Designing a minibinder against Chitinophagaceae thioredoxin

The target is thioredoxin from a Chitinophagaceae bacterium: MRNILSIVLVLFALNATAQADTTSAPYQKFPNNIPLQLLMLDSSTIFTAGSLNEKRPFMVLLFSPECEHCKKATEDIIANIDLFRDIDIIMATPLPFTEMKEFYTHYKLERFRNIIMGRDFRFMLPSYYQVKYLPFHAFYGKKKKLIGVSAQGMTAAQMLAQFHQ

The starting binder is: MSFEEYMRKLLEEILNSEEYKSLPEEEKEDFKEFLKKKTDNNIDFVNEILSEKEKKKFKPSSEDLFEGFLVLYRLLKKKR

A model of the two together, with the target as the first chain:
Amino acid sequence: MRNILSIVLVLFALNATAQADTTSAPYQKFPNNIPLQLLMLDSSTIFTAGSLNEKRPFMVLLFSPECEHCKKATEDIIANIDLFRDIDIIMATPLPFTEMKEFYTHYKLERFRNIIMGRDFRFMLPSYYQVKYLPFHAFYGKKKKLIGVSAQGMTAAQMLAQFHQ
Amino acid sequence: MSFEEYMRKLLEEILNSEEYKSLPEEEKEDFKEFLKKKTDNNIDFVNEILSEKEKKKFKPSSEDLFEGFLVLYRLLKKKR
């Protein structure tokens, strides 16, 4: 009885250990080398990590247009946009240009100079962050210093709290 | 065809492309294994995260996937 239970517990522990990600995600290994290649709404401009203003903290927000929690996060950001005035918001989606543009137009995001939206057309960001949930948030200080990530949806207040160390 | 079958076909297209064949020999086999893992990860992302409507619209090209995965592969081979 005890030996059988011990074998089961060891096998469960080995399976949990074997399932543990022993390799860091790319964003942890190379946090300053964010592979941003976002096709902008003009369908020609590519926003890259070099396009970032290094004097401003920023958030990368990975989303899809049909994602309900992504819609709520966007609505929370809009409702609190003045609190983000010193923070750049980089919204990225791998979905087609038409769906991205419809999302941008629906929320009238053109009103906000600190919101940048583009298509991750080479599908790099989900792999870079090892995304398992949408919306996905990555928070950066000035000079692209990684603060942290969230694997689950956040309110605007929770997003803003990441920038207070 | 299923999204998994679509992605497997894109993997075959990449592995048969002139761009892949022109890679340094020391990178080819290691990058091939990287591509297989990332193809599986992309299938999981689409199946677990995107809506059914979005799955039908998500049709990456083999060229964009090759270039994106090559960027990521070379990033991960950097020394810190």
């Amino acid at each position: 009885m005890r030996n059988i239970l011990s074998i089961v517990l060891v096998l469960f522990a080995l399976n949990a250990t074997a399932q543990a990600d022993t390799t860091s995600a790319p964003y942890q290994k190379f946090p300053n080398n964010i592979p941003l290649q976002l096709l902008m709404l003009d369908s020609s401009t590519i926003f890259t990590a070099g396009s970032l203003n290094e004097k401003r903290p920023f958030m990368v927000l990975l989303f899809s247009p049909e994602c309900e929690h992504c819609k709520k996060a966007t609505e929370d950001i809009i409702a609190n946009i003045d609190l983000f005035r010193d923070i750049d918001i980089i919204m990225a989606t791998p979905l087609p240009f038409t769906e991205m543009k419809e999302f941008y137009t629906h929320y009238k995001l053109e009103r906000f100079r600190n919101i940048i939206m583009g298509r991750d057309f080479r599908f790099m960001l989900p792999s870079y962050y090892q995304v398992k949930y949408l919306p996905f948030h990555a928070f950066y200080g000035k000079k692209k210093k990684l603060i942290g990530v969230s694997a689950q949806g956040m309110t605007a207040a929770q997003m803003l709290a990441q920038f207070h160390q | 065809m299923s999204f998994e079958e679509y992605m497997r076909k894109l993997l075959e297209e990449i592995l048969n492309s002139e761009e892949y064949k022109s890679l340094p020999e020391e990178e080819k086999e290691d990058f091939k294994e990287f591509l297989k893992k990332k193809t599986d990860n992309n299938i999981d992302f689409v199946n677990e995260i995107l809506s059914e409507k979005e799955k039908k619209k998500f049709k990456p090209s083999s060229e964009d996937l090759f270039e994106g995965f090559l960027v990521l592969y070379r990033l991960l081979k950097k020394k810190r």

All structures and outcomes here come from computer prediction, and none has been measured.

1. Binder Glu54 hydrogen-bonds to target Ser64 and the Glu66 backbone, Asp64 rests on target Phe121 and Arg122, and Arg80 has no stable partner. Are Glu54Asn, Asp64Glu and Arg80Ser together expected to raise or lower affinity? To lower it sharply. Asn54 bonds to target Glu66 but misses Ser64, Glu64 only grazes its neighbours, and binder Lys53 loses its salt bridge to Glu66. Disruption of this polar cluster may contribute.

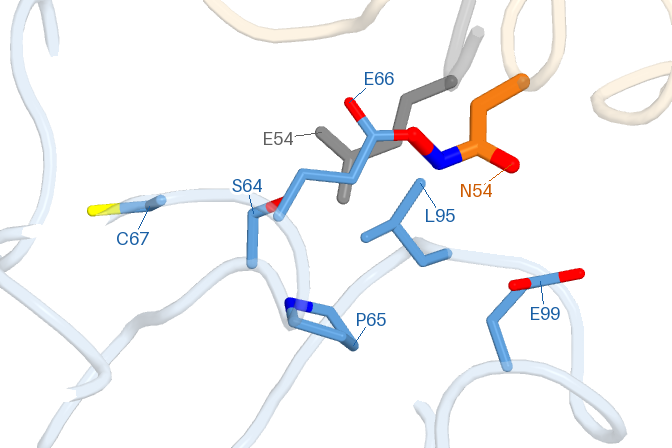
Glu54Asn near target Ser64, Glu66 and Leu95, with the old side chain gray, the new one orange and target residues blue. Throughout, dashed lines are the polar contacts of just the one model drawn; the discussion ignores those that don't recur across predictions.

2. Binder Val71 touches target Met124, Leu72 lies against Pro35, Met124 and Tyr128, and Lys78 meets Phe30. Do Val71Ala, Leu72Lys and Lys78Leu make a better or a worse binder? A far worse one, by prediction. Ala71 and Leu78 make no lasting contact, and Lys72 keeps only target Met124. A shorter side chain and a charged one probably cover this hydrophobic patch poorly.

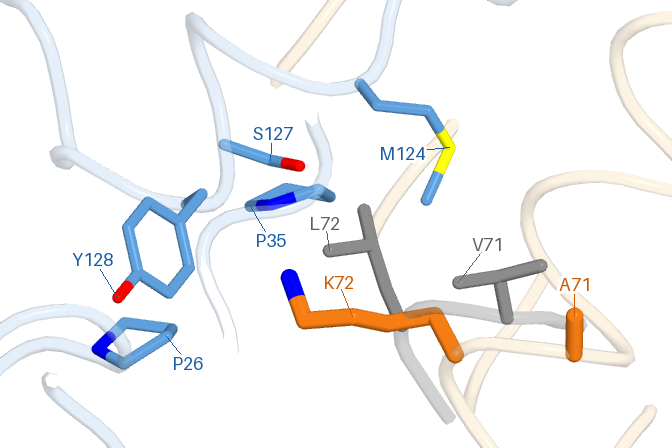
Leu72Lys and Val71Ala near target Pro35, Met124 and Tyr128.

3. Binder Phe45 sits against target Phe123, Pro126 and Val131, while Ser51 skims Glu66. Could Phe45Trp and Ser51Glu, with Glu54Leu and Leu72Gln at the sites just discussed, weaken the interaction? Yes, it likely weakens greatly. No reliable bound arrangement emerges, so contacts cannot explain the result, although leucine cannot supply Glu54's side-chain hydrogen bonds.

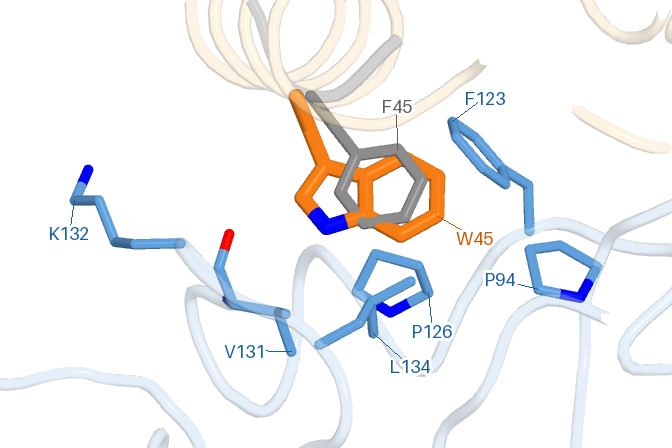
Phe45Trp near target Phe123, Pro126 and Val131.

4. Binder Asn42 touches target Phe123, Leu50 touches Leu95, and Lys79 is free of the target. Can Asn42Glu, Leu50Ile and Lys79Ala, with Leu72Lys again, be regarded as beneficial? No, they are predicted to be very detrimental. The binder's placement is too uncertain to interpret, though a charge at position 72 is again a suspect.

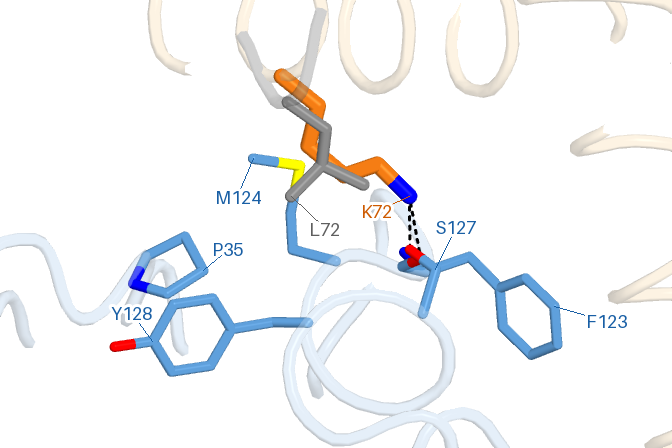
Leu72Lys near target Pro35, Met124 and Tyr128.

5. Binder Lys57 touches target Pro96 and forms a salt bridge with Glu99, and Phe58 lies against Pro94 and Phe123. What are Lys57Arg, Phe58Arg and Leu72Ile expected to do to affinity? Reduce it greatly. Arg57 keeps the bridge and Ile72 keeps its hydrophobic partners, but Arg58 loses target Pro94, and binder Asn42 and Phe45 leave Phe123. Replacing the ring at 58 with a charge is a plausible cause.

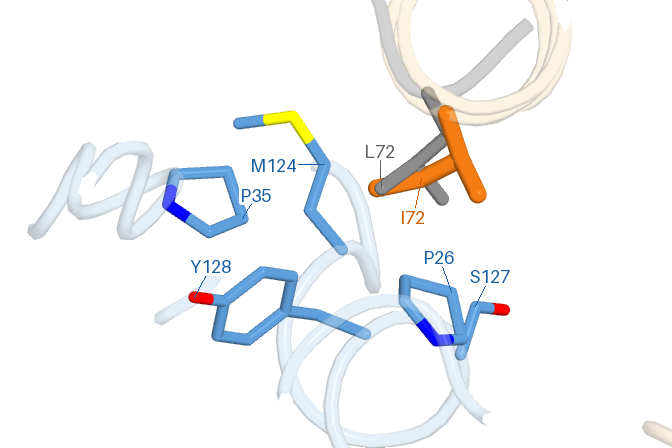
Leu72Ile near target Pro35, Met124, Ser127 and Tyr128.

6. Binder Leu65, like Phe58, leans on target Phe123. Would you expect a better or a worse binder from Phe58Tyr, Leu65Ala and, at the free end, Arg80Glu? The prediction is a worse one. Tyr58 keeps the old ring's partners, but Ala65 falls out of reach, and binder Asn42 and Phe45 again leave target Phe123. Looser enclosure of that ring may be the cost.

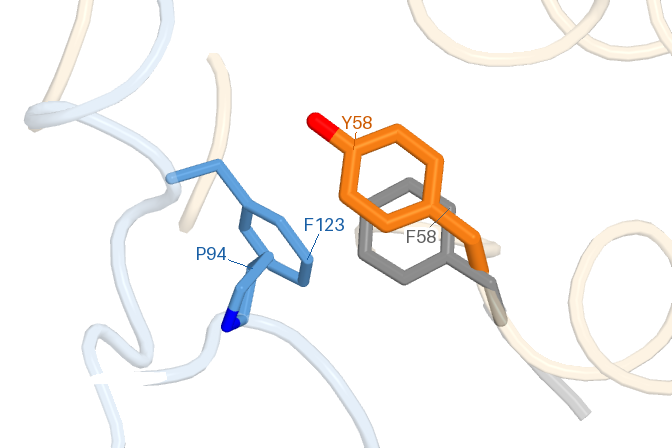
Phe58Tyr near target Pro94 and Phe123.

7. Binder Glu48 has no stable partner, Ile49 touches target Val131, Lys132 and Leu134, and Lys53 pairs with Glu66. Could Glu48Arg, Ile49Thr and Lys53Arg weaken the interaction? Unlikely; it is predicted to strengthen, and this candidate becomes the current lead. Arg48 reaches target Lys132, Thr49 lies against Tyr133 and Leu134, and Arg53 keeps the salt bridge. Binder Phe45 also gains Leu134, and Ser51 hydrogen-bonds to Glu66. Broader coverage of this target loop may help, though no mutation is tested alone.

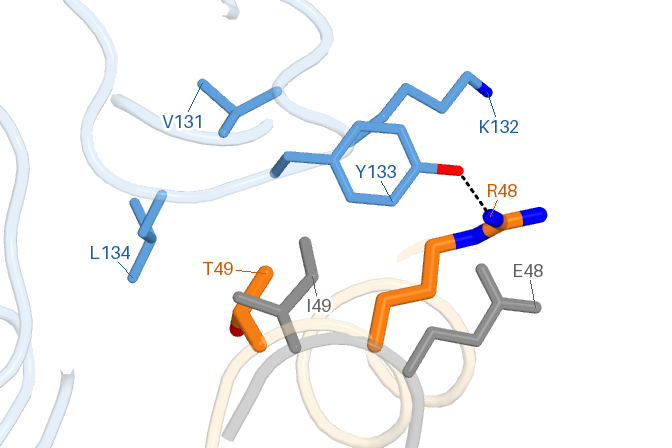
Ile49Thr and Glu48Arg near target Val131, Lys132, Tyr133 and Leu134.

8. In the current lead, Lys37 is unengaged, Leu76 touches target Pro26 and Phe30, and Arg80 now meets Phe30 and the Lys29 backbone. Are Lys37Ser, Leu76Phe and Arg80Gln beneficial? They are predicted to be inconsequential and are not kept. Phe76 adds target Tyr128 while Gln80 loses the backbone hydrogen bond, so gains and losses may cancel.

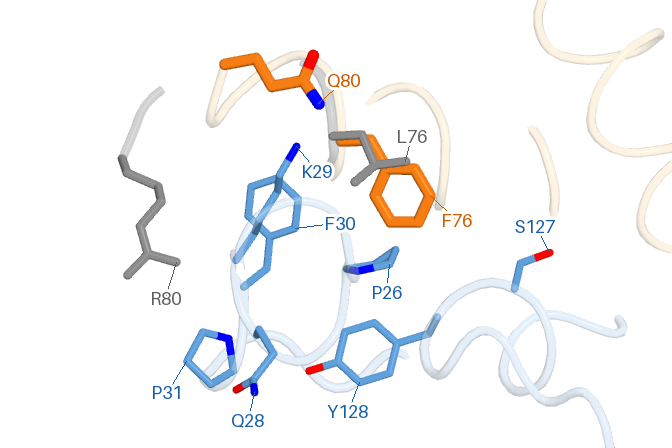
Leu76Phe and Arg80Gln near target Pro26, Lys29, Phe30 and Tyr128.

9. Binder Glu54 still bonds to target Ser64, despite the like charge of nearby Glu66, and Lys57 pairs with Glu99. Should Glu54Ser, Lys57Glu and Arg80Leu enhance or reduce affinity? They are expected to reduce it. Ser54 bonds to target Glu66 but loses Ser64 and Leu95, and Leu80 disengages. Glu57 replaces a salt bridge with a negative charge that probably suits target Glu99 poorly.

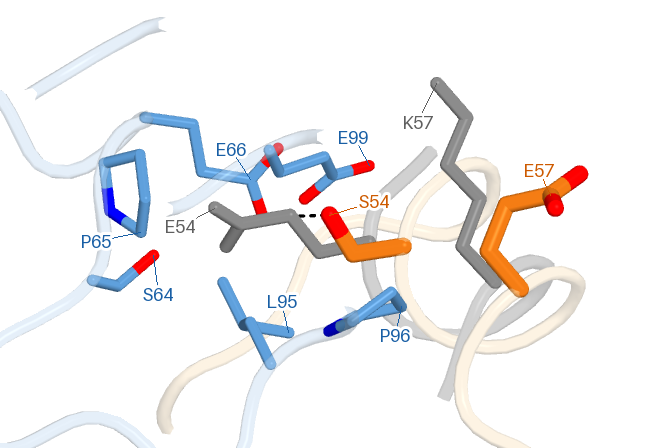
Glu54Ser and Lys57Glu near target Ser64, Glu66, Leu95 and Glu99.

10. Binder Val46 grazes target Phe123, Leu65 rests on it, and Leu50 touches Leu95. Do Val46Trp, Leu50Phe, Leu65Ile and Arg80Glu give a better or a worse binder? A worse one, in the prediction. Both new rings reach target Pro94 and Leu95, yet binder Asn42 and Phe45 leave Phe123, and Glu80 loses the bond to Lys29. The added bulk may displace contacts that matter more.

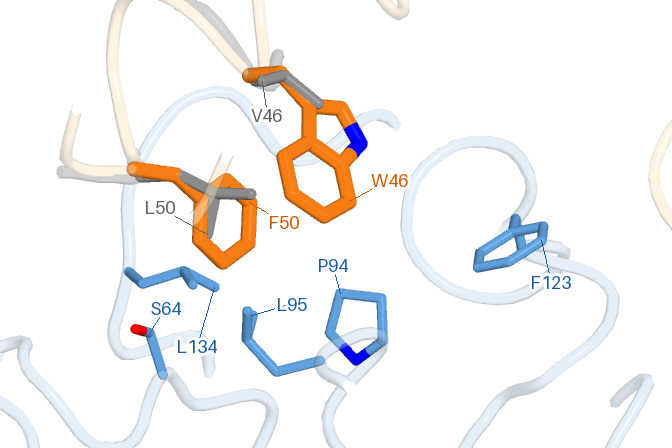
Leu50Phe and Val46Trp near target Pro94, Leu95, Phe123 and Leu134.

11. Binder Val46 and Phe58 border target Phe123, with Asp64 alongside on Phe121 and Arg122. Could Val46Pro, Phe58Thr and Asp64Phe weaken the interaction? Yes, severe weakening is predicted. There is no trustworthy complex to inspect, but proline may disrupt the binder's third helix, and threonine offers much less hydrophobic surface than phenylalanine.

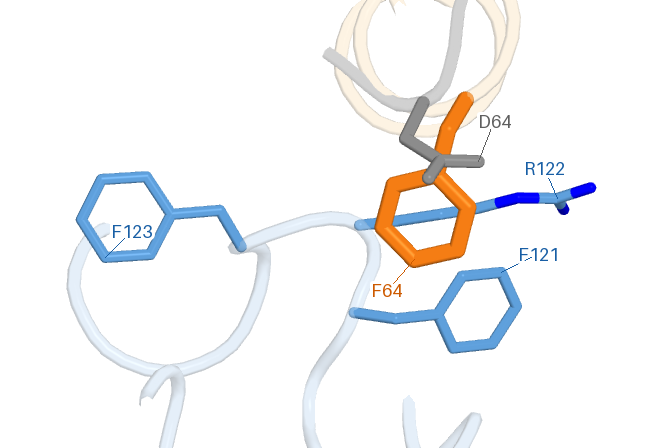
Asp64Phe near target Phe121, Arg122 and Phe123, with the variant laid onto the earlier design's pose.

12. Binder Lys37 is unengaged, Lys57 pairs with target Glu99, and Phe58 covers Pro94 and Phe123. Can Lys37Leu, Lys57Pro and Phe58Glu be regarded as beneficial? No, the predicted harm is large. Glu58 finds a salt bridge to target Arg119 but abandons both hydrophobic partners, and Pro57 only brushes Pro96. The new bridge seems unable to repay the lost packing and possible helix strain.

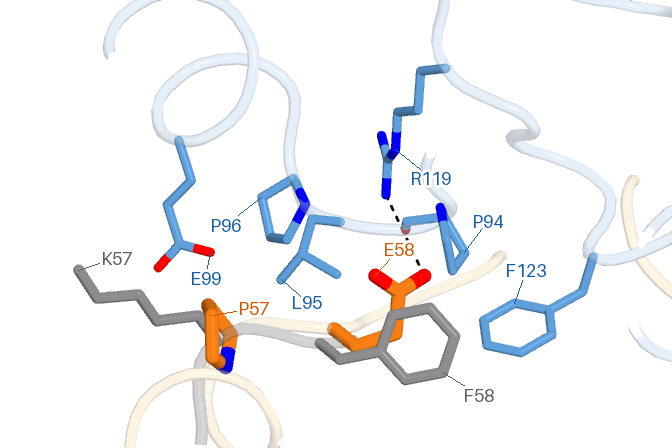
Phe58Glu and Lys57Pro near target Pro94, Glu99, Arg119 and Phe123.

13. In the current lead, Arg48 touches target Lys132, Ser51 bonds to Glu66, and Leu72 touches Met124. Are Arg48Thr, Ser51Gly and Leu72Phe expected to raise or lower affinity? Neither, and the current lead stays. Thr48 bonds to the target's Lys132 backbone, and Phe72 spreads onto Pro26, Pro35 and Tyr128. Gly51 loses its bond, however, and binder Val71 and Leu75 give up contacts, suggesting an even trade.

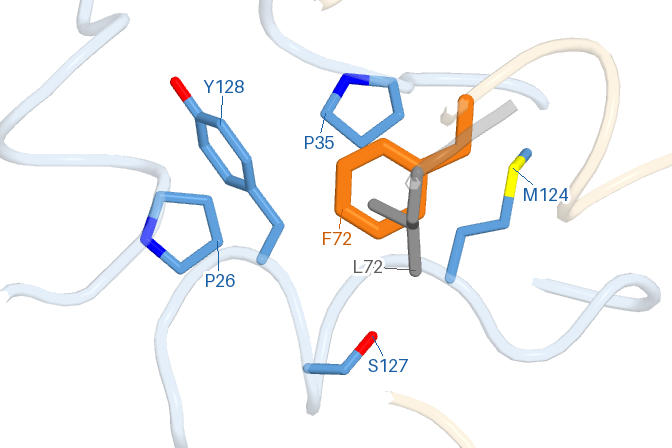
Leu72Phe near target Pro26, Pro35, Met124 and Tyr128.

14. Binder Lys38 skims target Ser127, Phe45 spans Phe123, Pro126, Val131 and Leu134, and Leu76 and Arg80 flank Phe30. Do Lys38Arg, Phe45Met, Leu76Phe and Arg80Pro make the binder better or worse? It is predicted to stay comparable, and they are not kept. Met45 retains all but target Leu134, while Phe76 and Pro80 remain on Phe30. Flexible methionine apparently can stand in for the ring.

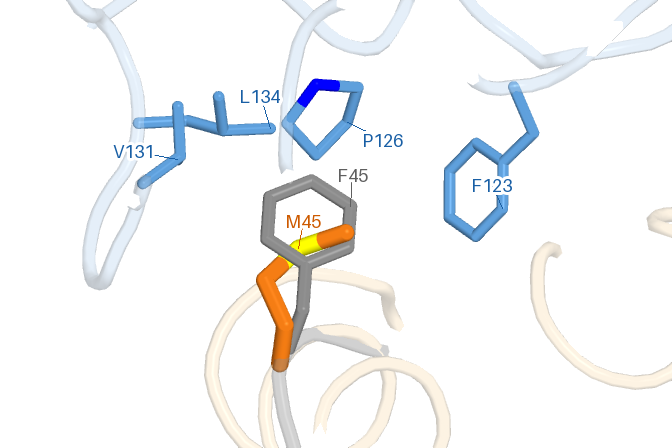
Phe45Met near target Phe123, Pro126, Val131 and Leu134.

15. Binder Glu19 and Phe69 have no stable target partners, Lys38 skims target Ser127, and Lys57 pairs with Glu99. Could Glu19Gln, Lys38Asn, Lys57Val and Phe69Ser weaken the interaction? Unlikely; it is predicted to strengthen, making this the current lead. Asn38 hydrogen-bonds to target Ser127, Val57 nestles against Pro96 and Glu99, and binder Arg53 takes over the Glu99 salt bridge. Adding packing and a hydrogen bond while keeping that charge paired may explain the gain, which belongs to the whole set.

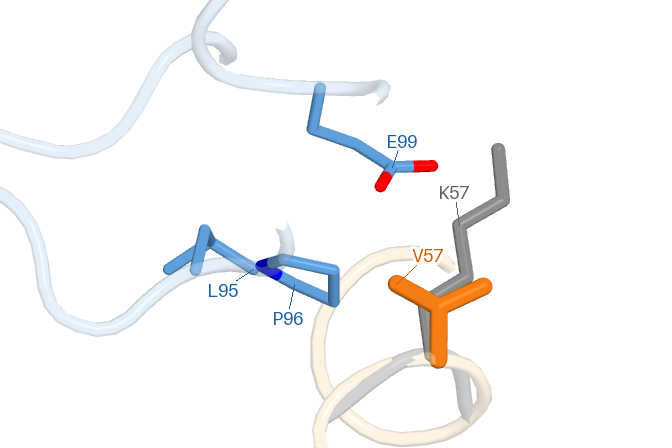
Lys57Val near target Leu95, Pro96 and Glu99.

16. Binder Phe45 holds its hydrophobic site, Glu67 touches target Arg122, and Arg80 lies against Lys29 and Phe30. Are Phe45Tyr, Glu67His and Arg80Gln beneficial? They are predicted to make little difference, so the current lead stands. Tyr45 loses only target Leu134, His67 stays on Arg122, and Gln80 bonds to the Lys29 backbone. The main contacts survive, which probably explains the tie.

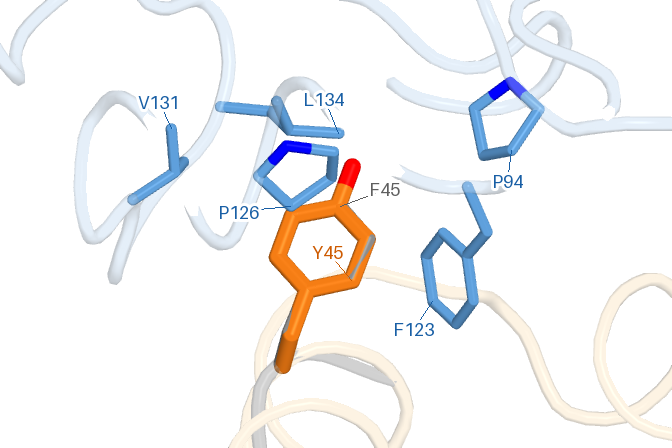
Phe45Tyr near target Phe123, Pro126, Val131 and Leu134.

17. Binder Phe45 touches target Phe123, Val57 meets Pro96 and Glu99, Asp64 meets Phe121 and Arg122, and Arg80 meets Lys29 and Phe30. Should Phe45Leu, Val57Ala, Asp64Glu and Arg80Leu enhance or reduce affinity? They are expected to reduce it. Leu45 loses target Phe123 and Leu134, Ala57 loses Glu99, and Leu80 disengages. Glu64 gains a salt bridge to target Arg119, apparently too little to offset the thinner packing.

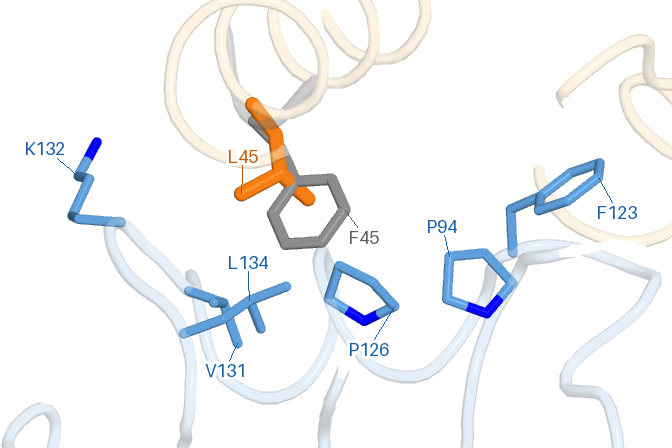
Phe45Leu near target Phe123, Pro126, Val131 and Leu134.

The best design is candidate 15, which also carries the mutations of candidate 7 and is predicted to bind far better than the start: MSFEEYMRKLLEEILNSEQYKSLPEEEKEDFKEFLKKNTDNNIDFVNRTLSEREKKVFKPSSEDLFEGSLVLYRLLKKKR

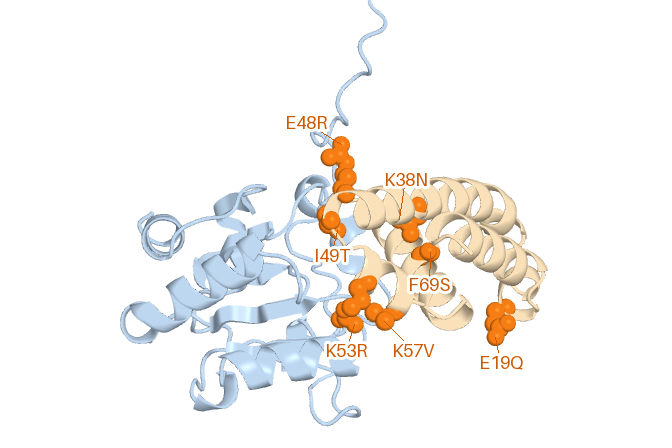
The final complex, with the target pale blue, the binder pale orange and side chains that differ from the start as orange spheres.

What does this target want? The predictions favor hydrophobic cover around target Phe123, with phenylalanine at binder position 58 and phenylalanine, tyrosine or methionine at 45. They favor leucine or phenylalanine at binder 72 and 76, along the target surface formed by Met124, Tyr128, Pro26 and Phe30.

Among polar contacts, they favor binder Glu54 bonding to target Ser64, Arg53 bridging target Glu66 and Glu99 with Val57 beside it, and Asn38 at target Ser127. Binder Arg48 and Thr49 suit the target loop from Lys132 to Leu134, and Asp64 is best left beside target Arg122.

They disfavor charge at binder 58 or 72, replacement of Glu54, proline within the interface helices, and added bulk that draws Phe45 off target Phe123. Because every candidate combines mutations, each of these preferences remains an inference.